Scientist: The target is a SAM-dependent methyltransferase from Pseudomonadota: MPETPDFPALTASDGNEPPPEGARFSPAAERNRQPILDALRQVLPMQGHALEIASGTGQHAAWFAAGLPGWAWQPSDAQPDAFGSVAAWCAQAGVANVREPVLLDVLATQWPSAGPAFTTLFDALYCANMLHISPWATCAALMQGAARHLAPQGVLILYGPYLERDVPTSPGNRAFDDSLRQTDPAWGLRQLDDVLAQAAQAGLHLRLRITMPANNLLLVLGRKLASAARAA

The starting design is an 85-residue minibinder: MAGPLTEREIAYMFAFIVSDAMNRFEDELNEAYKYYGIDPDDEDLSEEERERDERIIDRAIRRNGPYLLRELARLLEELARQAER

Where does it sit?

Colleague: The structures and all changes in binding are computed, not measured. Binder helix 1 lies against target residues S170 to W187 and also reaches the target's R31, I133 and A214. Its far end, together with helix 2, meets the target's N-terminal loop around F7. The binder's opening loop touches target R24.

Scientist: What happens in the first round, with Y35S and R52K?

Colleague: Predicted binding is about the same, so the start remains the current lead. Binder Y35, on helix 1, rests against target F7 and P8, and R52, on helix 2, forms a salt bridge with target D6. Neither replacement keeps a steady contact, and the binder shifts. The contacts don't explain why this costs so little.

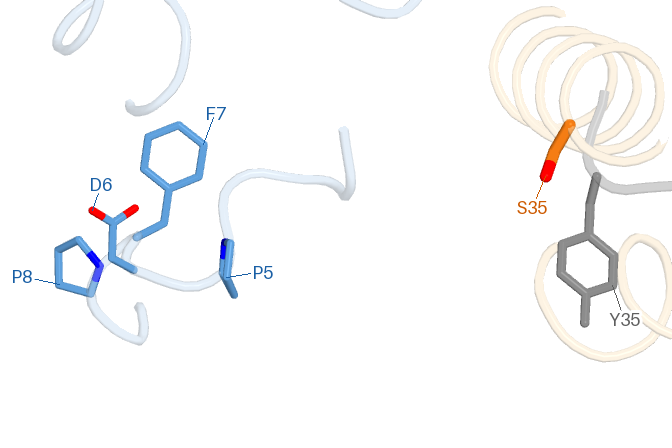
Y35S near target P5, D6, F7 and P8, with the old side chain gray, the new one orange and target residues blue. Only one of the repeated predictions is pictured each time, with dashes for its possible hydrogen bonds; the text counts only contacts that most of the models share.

Scientist: What about R8K, early in helix 1?

Colleague: It ranks higher and becomes the current lead. Lysine keeps the salt bridge to target D184 and the contact with W187, and adds T183. Binder M13 also gains contact with target P27. The slimmer cationic tip may fit this spot better.

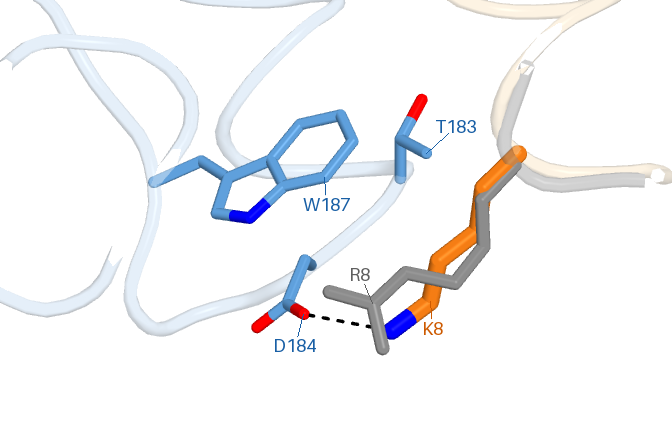
R8K beside target T183, D184 and W187.

Scientist: And E9H, S19F and M22R together?

Colleague: Predicted binding is far weaker, and none is kept. Along helix 1, H9 loses the salt bridge to target R24, F19 trades a hydrogen bond to the target's G172 backbone for bulkier packing, and R22 only grazes target P171 and A175, where methionine sits snugly. Any of these could contribute.

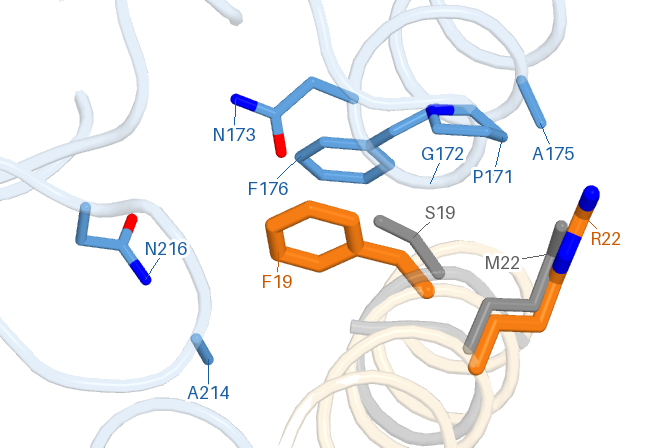
S19F and M22R near target P171, G172, N173, A175 and F176.

Scientist: How do G3S and S19R fare?

Colleague: The pair ranks lower and is dropped. Binder S3 adds a hydrogen bond to target D81, while R19 exchanges the bond to target G172 for others to N173, N216 and the backbone of A214 and N215. However, binder E9 loses its salt bridge, and M13 and F16 leave target P27. The new bonds may come at the expense of the fit elsewhere.

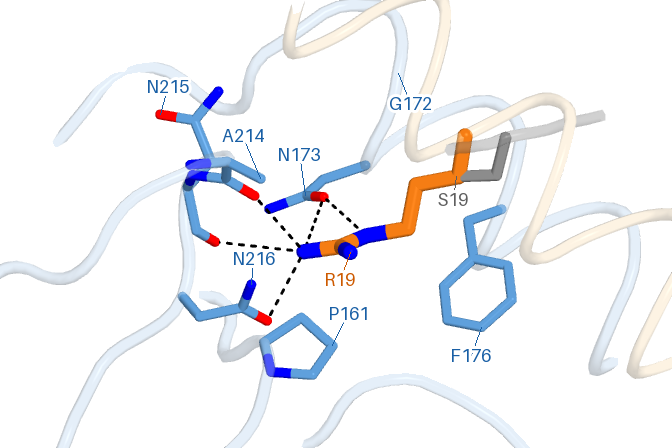
S19R among target P161, G172, N173, F176 and A214 to N216.

Scientist: What does Y12F do?

Colleague: It is predicted to weaken binding, so Y12 stays. Either ring lies against target I133, F176 and L180, so the local contacts don't explain the difference. Elsewhere, binder M13 loses target P27 and binder N23 loses its hydrogen bond to target N215, so the hydroxyl may help seat helix 1.

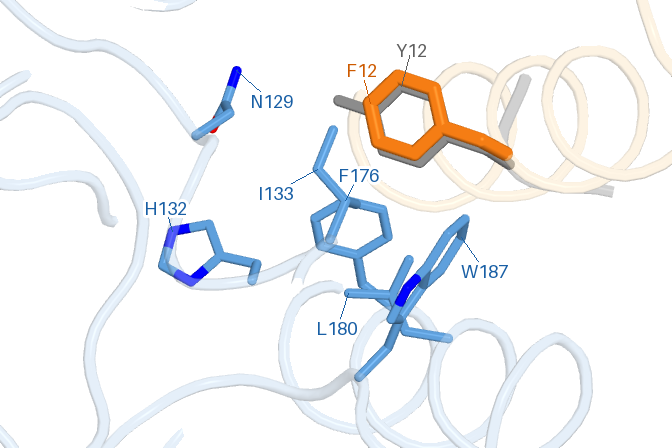
Y12F with target I133, F176, L180 and their neighbors.

Scientist: And M13Y with R63E?

Colleague: This pair outperforms the current lead in silico and takes its place. Binder Y13 touches target S26 as well as P27. On helix 2, position 63 merely brushes the target before and after, but binder Y35, Y36 and A60 gain contacts with target D6, P5 and F7, respectively. A closer fit to that loop may help, though this round cannot separate the substitutions.

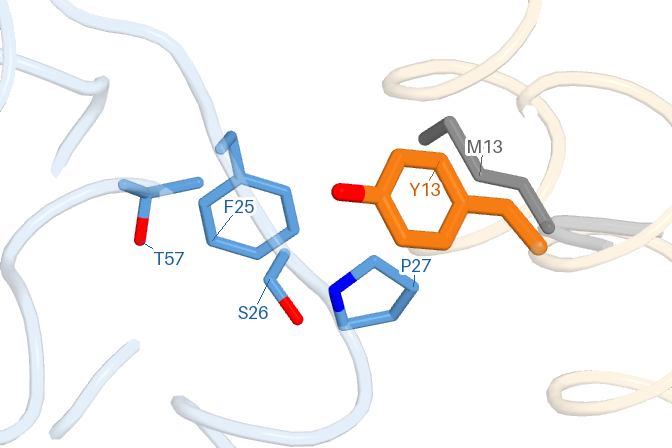
M13Y near target F25, S26, P27 and T57.

Scientist: What if Y13M puts the methionine back?

Colleague: Predicted binding hardly changes, and the current lead keeps Y13. Methionine retains target P27 and gives up S26. The ring therefore seems dispensable, which points tentatively to R63E in the previous round.

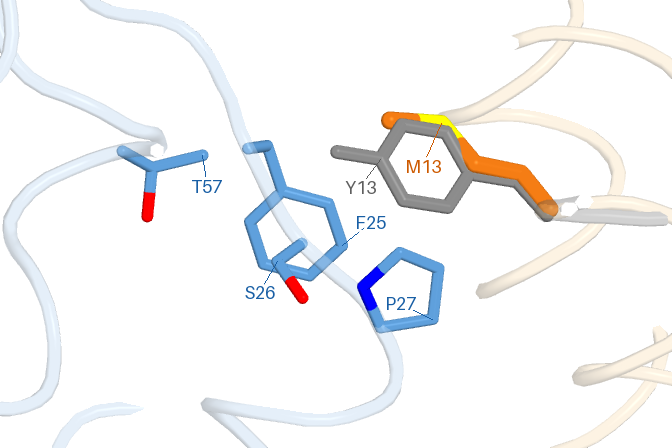
Y13M beside target F25, S26, P27 and T57.

Scientist: What comes of F16Y, N64F and L75D?

Colleague: They are predicted to strengthen binding, and all are carried forward. Binder Y16 keeps target A28 and F176, loses P27 and R31, and hydrogen-bonds to N129. On helix 2, F64 replaces hydrogen bonds to the target backbone with hydrophobic contact against F7 and L10. Binder D75 gives up target F25 but forms a salt bridge with R31. Each is a plausible contributor.

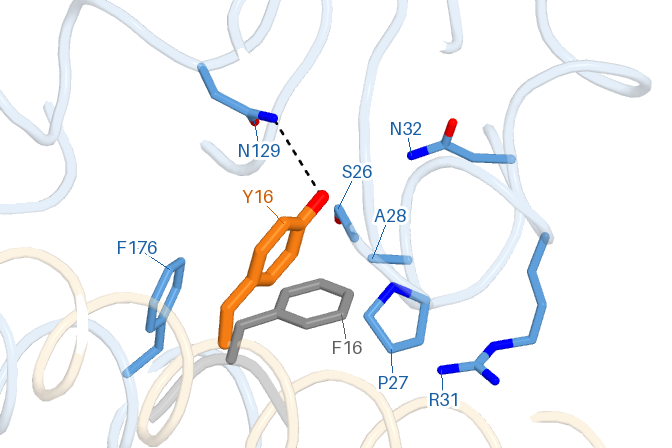
F16Y among target P27, A28, R31, N129 and F176.

Scientist: How does S19M compare?

Colleague: It ranks about level, so S19 stays. Methionine loses the hydrogen bond to target G172 but lies against G172 and F176. Evidently that bond is not essential, and a longer, flexible side chain can fit.

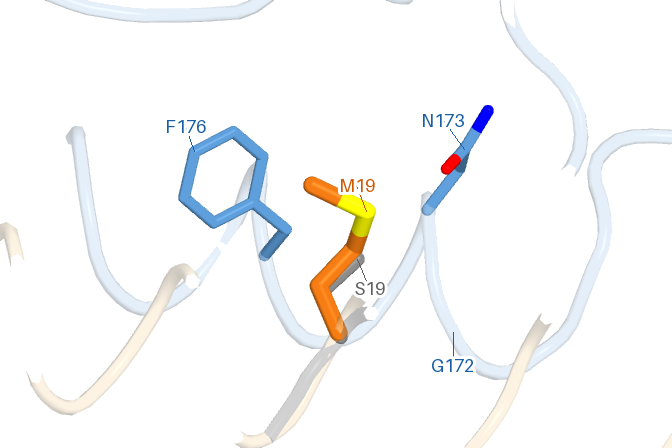
S19M beside target G172, N173 and F176.

Scientist: And Y16I?

Colleague: There is no clear change in predicted binding, and Y16 is retained. Isoleucine still meets target A28 and F176 without bonding to N129. Hydrophobic contact may be all this position needs.

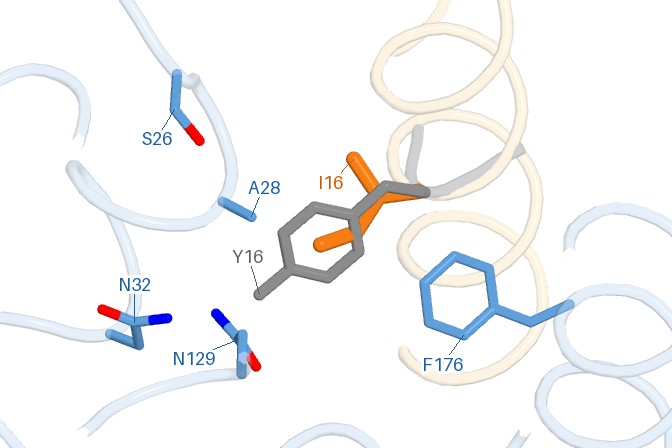
Y16I near target A28, N129 and F176.

Scientist: What about E31D, Y35W and E51R?

Colleague: The variant ranks alongside the current lead and is not adopted. Binder D31 still touches target F7, and W35 covers target F7 and P8 as tyrosine does. Position 51, on helix 2, has no steady contact with either charge. The interface seems largely preserved.

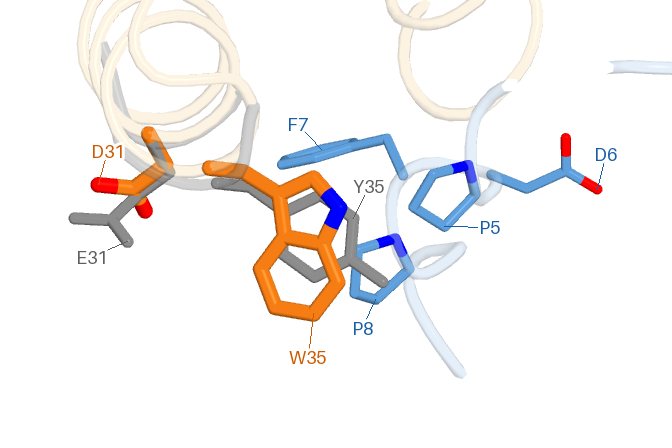
Y35W and E31D by target P5, D6, F7 and P8.

Scientist: Suppose Y13M, Y16F and E63R restore those starting residues together?

Colleague: Predicted binding is much the same, and the current lead stands. Binder position 13 only skims the target either way, F16 loses the bond to target N129, and R63 gains a salt bridge to target D6 and a hydrogen bond to the F7 backbone. So E63 seems unnecessary in this setting, and N64F, L75D or both probably matter more than F16Y.

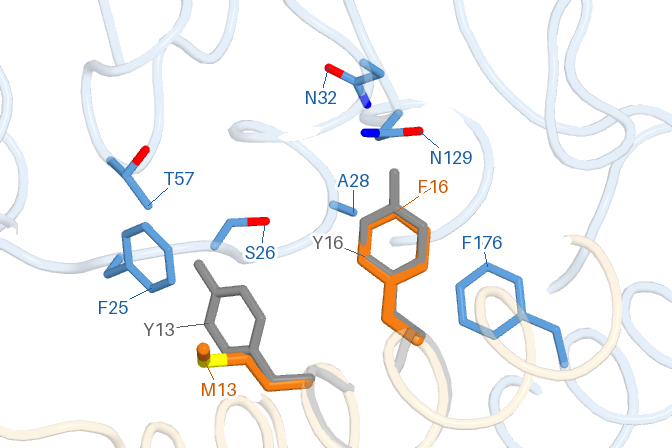
Y16F and Y13M near target F25, S26, A28, N129 and F176.

Scientist: What is the effect of L5Y, S19N and M22W?

Colleague: Together they are predicted to impair binding and are set aside. Binder Y5 still meets target R24, W22 still meets target P171 and G172, and N19 keeps the bond to target G172 while adding one to N173. Binder N23 loses contact with G172, which may reflect crowding, but the contacts give no clear cause.

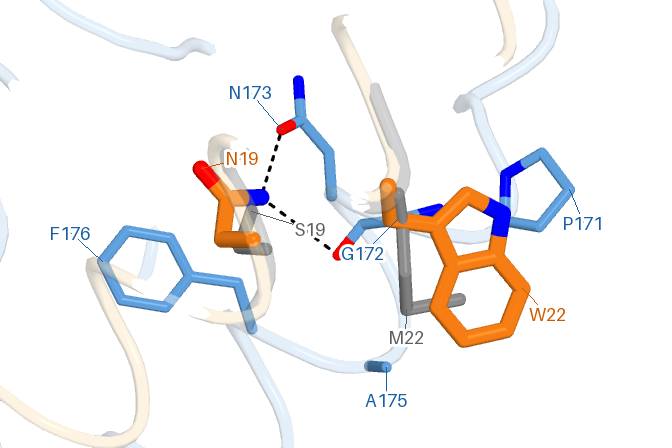
S19N and M22W beside target P171, G172, N173 and F176.

Scientist: And G3H, Y12S and D20W?

Colleague: That combination ranks far lower and is discarded. Binder H3 touches target D81 but loses the backbone hydrogen bond to target R24. Binder S12 scarcely reaches the hydrophobic patch that tyrosine fills, and W20 lies against target R31 and A214 without aspartate's salt bridge to R31. Lost packing and lost charge pairing could both matter.

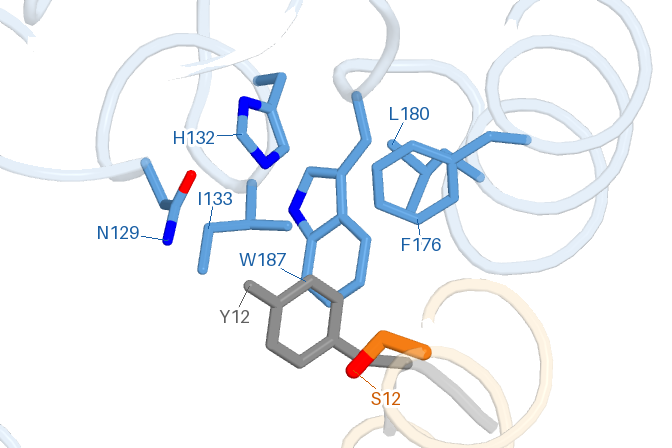
Y12S with target I133, F176, L180 and W187.

Scientist: What does Q82D do, late in helix 2?

Colleague: It leaves predicted binding about where it is, so Q82 stays. Glutamine touches target F25 and hydrogen-bonds to its backbone, whereas the shorter aspartate makes no lasting contact. That interaction appears to contribute little.

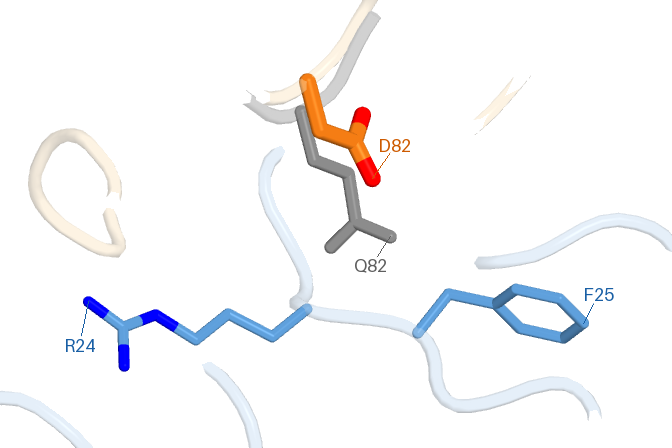
Q82D near target R24 and F25.

Scientist: How about D20W alone?

Colleague: It underperforms by a wide margin in silico, and D20 stays. The salt bridge to target R31 disappears, tryptophan finds no steady partner, and the binder shifts. Binder G3 and L5 lose target R24, and K8 loses its packing against target D184. Aspartate may anchor helix 1, or the bulky ring may displace it. This substitution could be enough to explain the earlier drop with G3H and Y12S, though it doesn't show those are harmless.

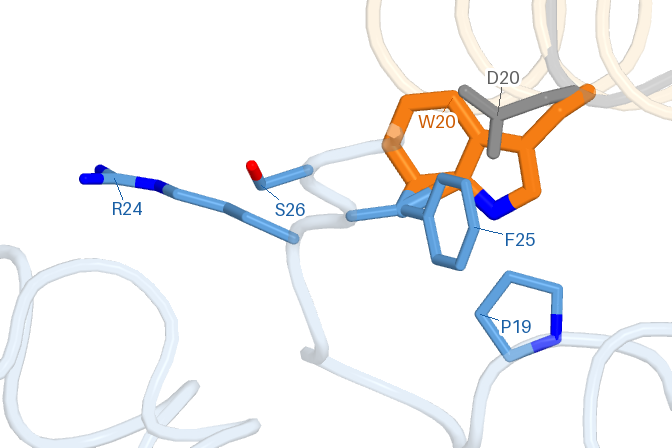
D20W, with the old binder laid onto the new pose, and target P19, R24, F25 and S26.

Scientist: And A15S?

Colleague: The ranking is essentially unchanged, and A15 is kept. Both small side chains sit against target F176 from helix 1, so the added hydroxyl seems tolerated without offering anything.

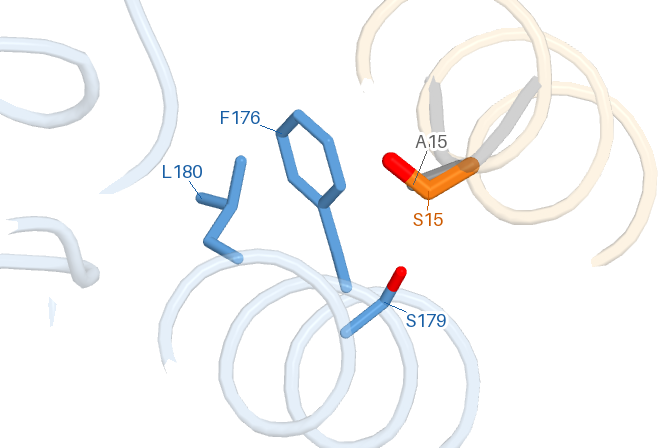
A15S beside target F176, S179 and L180.

Scientist: Which design ranks highest overall?

Colleague: The one carrying R8K, M13Y, F16Y, R63E, N64F and L75D. Its predicted binding is far stronger than the start's, and its interface is modelled with confidence. Its sequence is: MAGPLTEKEIAYYFAYIVSDAMNRFEDELNEAYKYYGIDPDDEDLSEEERERDERIIDRAIREFGPYLLRELARDLEELARQAER

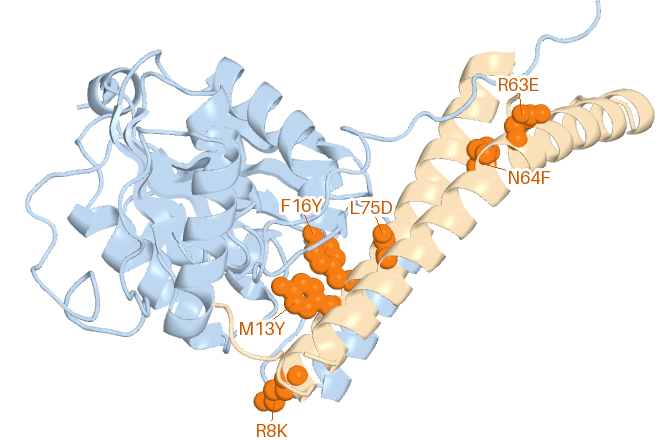
The whole final complex, with the target pale blue, the binder pale orange and side chains that differ from the start as orange spheres.

Scientist: So what does this target want from a binder?

Colleague: The predictions favor a helix 1 with aspartate at 20 to pair with target R31, lysine over arginine at 8 beside target D184, and tyrosine over phenylalanine at 12 against target I133, F176 and L180. Single substitutions support each preference. On helix 2, they favor F64 against target F7 and L10 together with D75 near target R31, though the separate contributions are unknown. Binder N23 hydrogen-bonds to target S170, N173 and A214, but no round varies it.

There is more freedom elsewhere in the binder. Position 16 accepts tyrosine, phenylalanine or isoleucine, 15 accepts alanine or serine, and 19 accepts serine or methionine. Positions 13, 35 and 82 also seem tolerant.

The clearest thing to avoid is tryptophan at 20. Phenylalanine, arginine or asparagine at 19, and arginine or tryptophan at 22, deserve caution, although they appear only in combinations. Overall, the predictions favor preserving the charge pairing at target R31 and the hydrophobic fit around F176 over simply adding hydrogen bonds.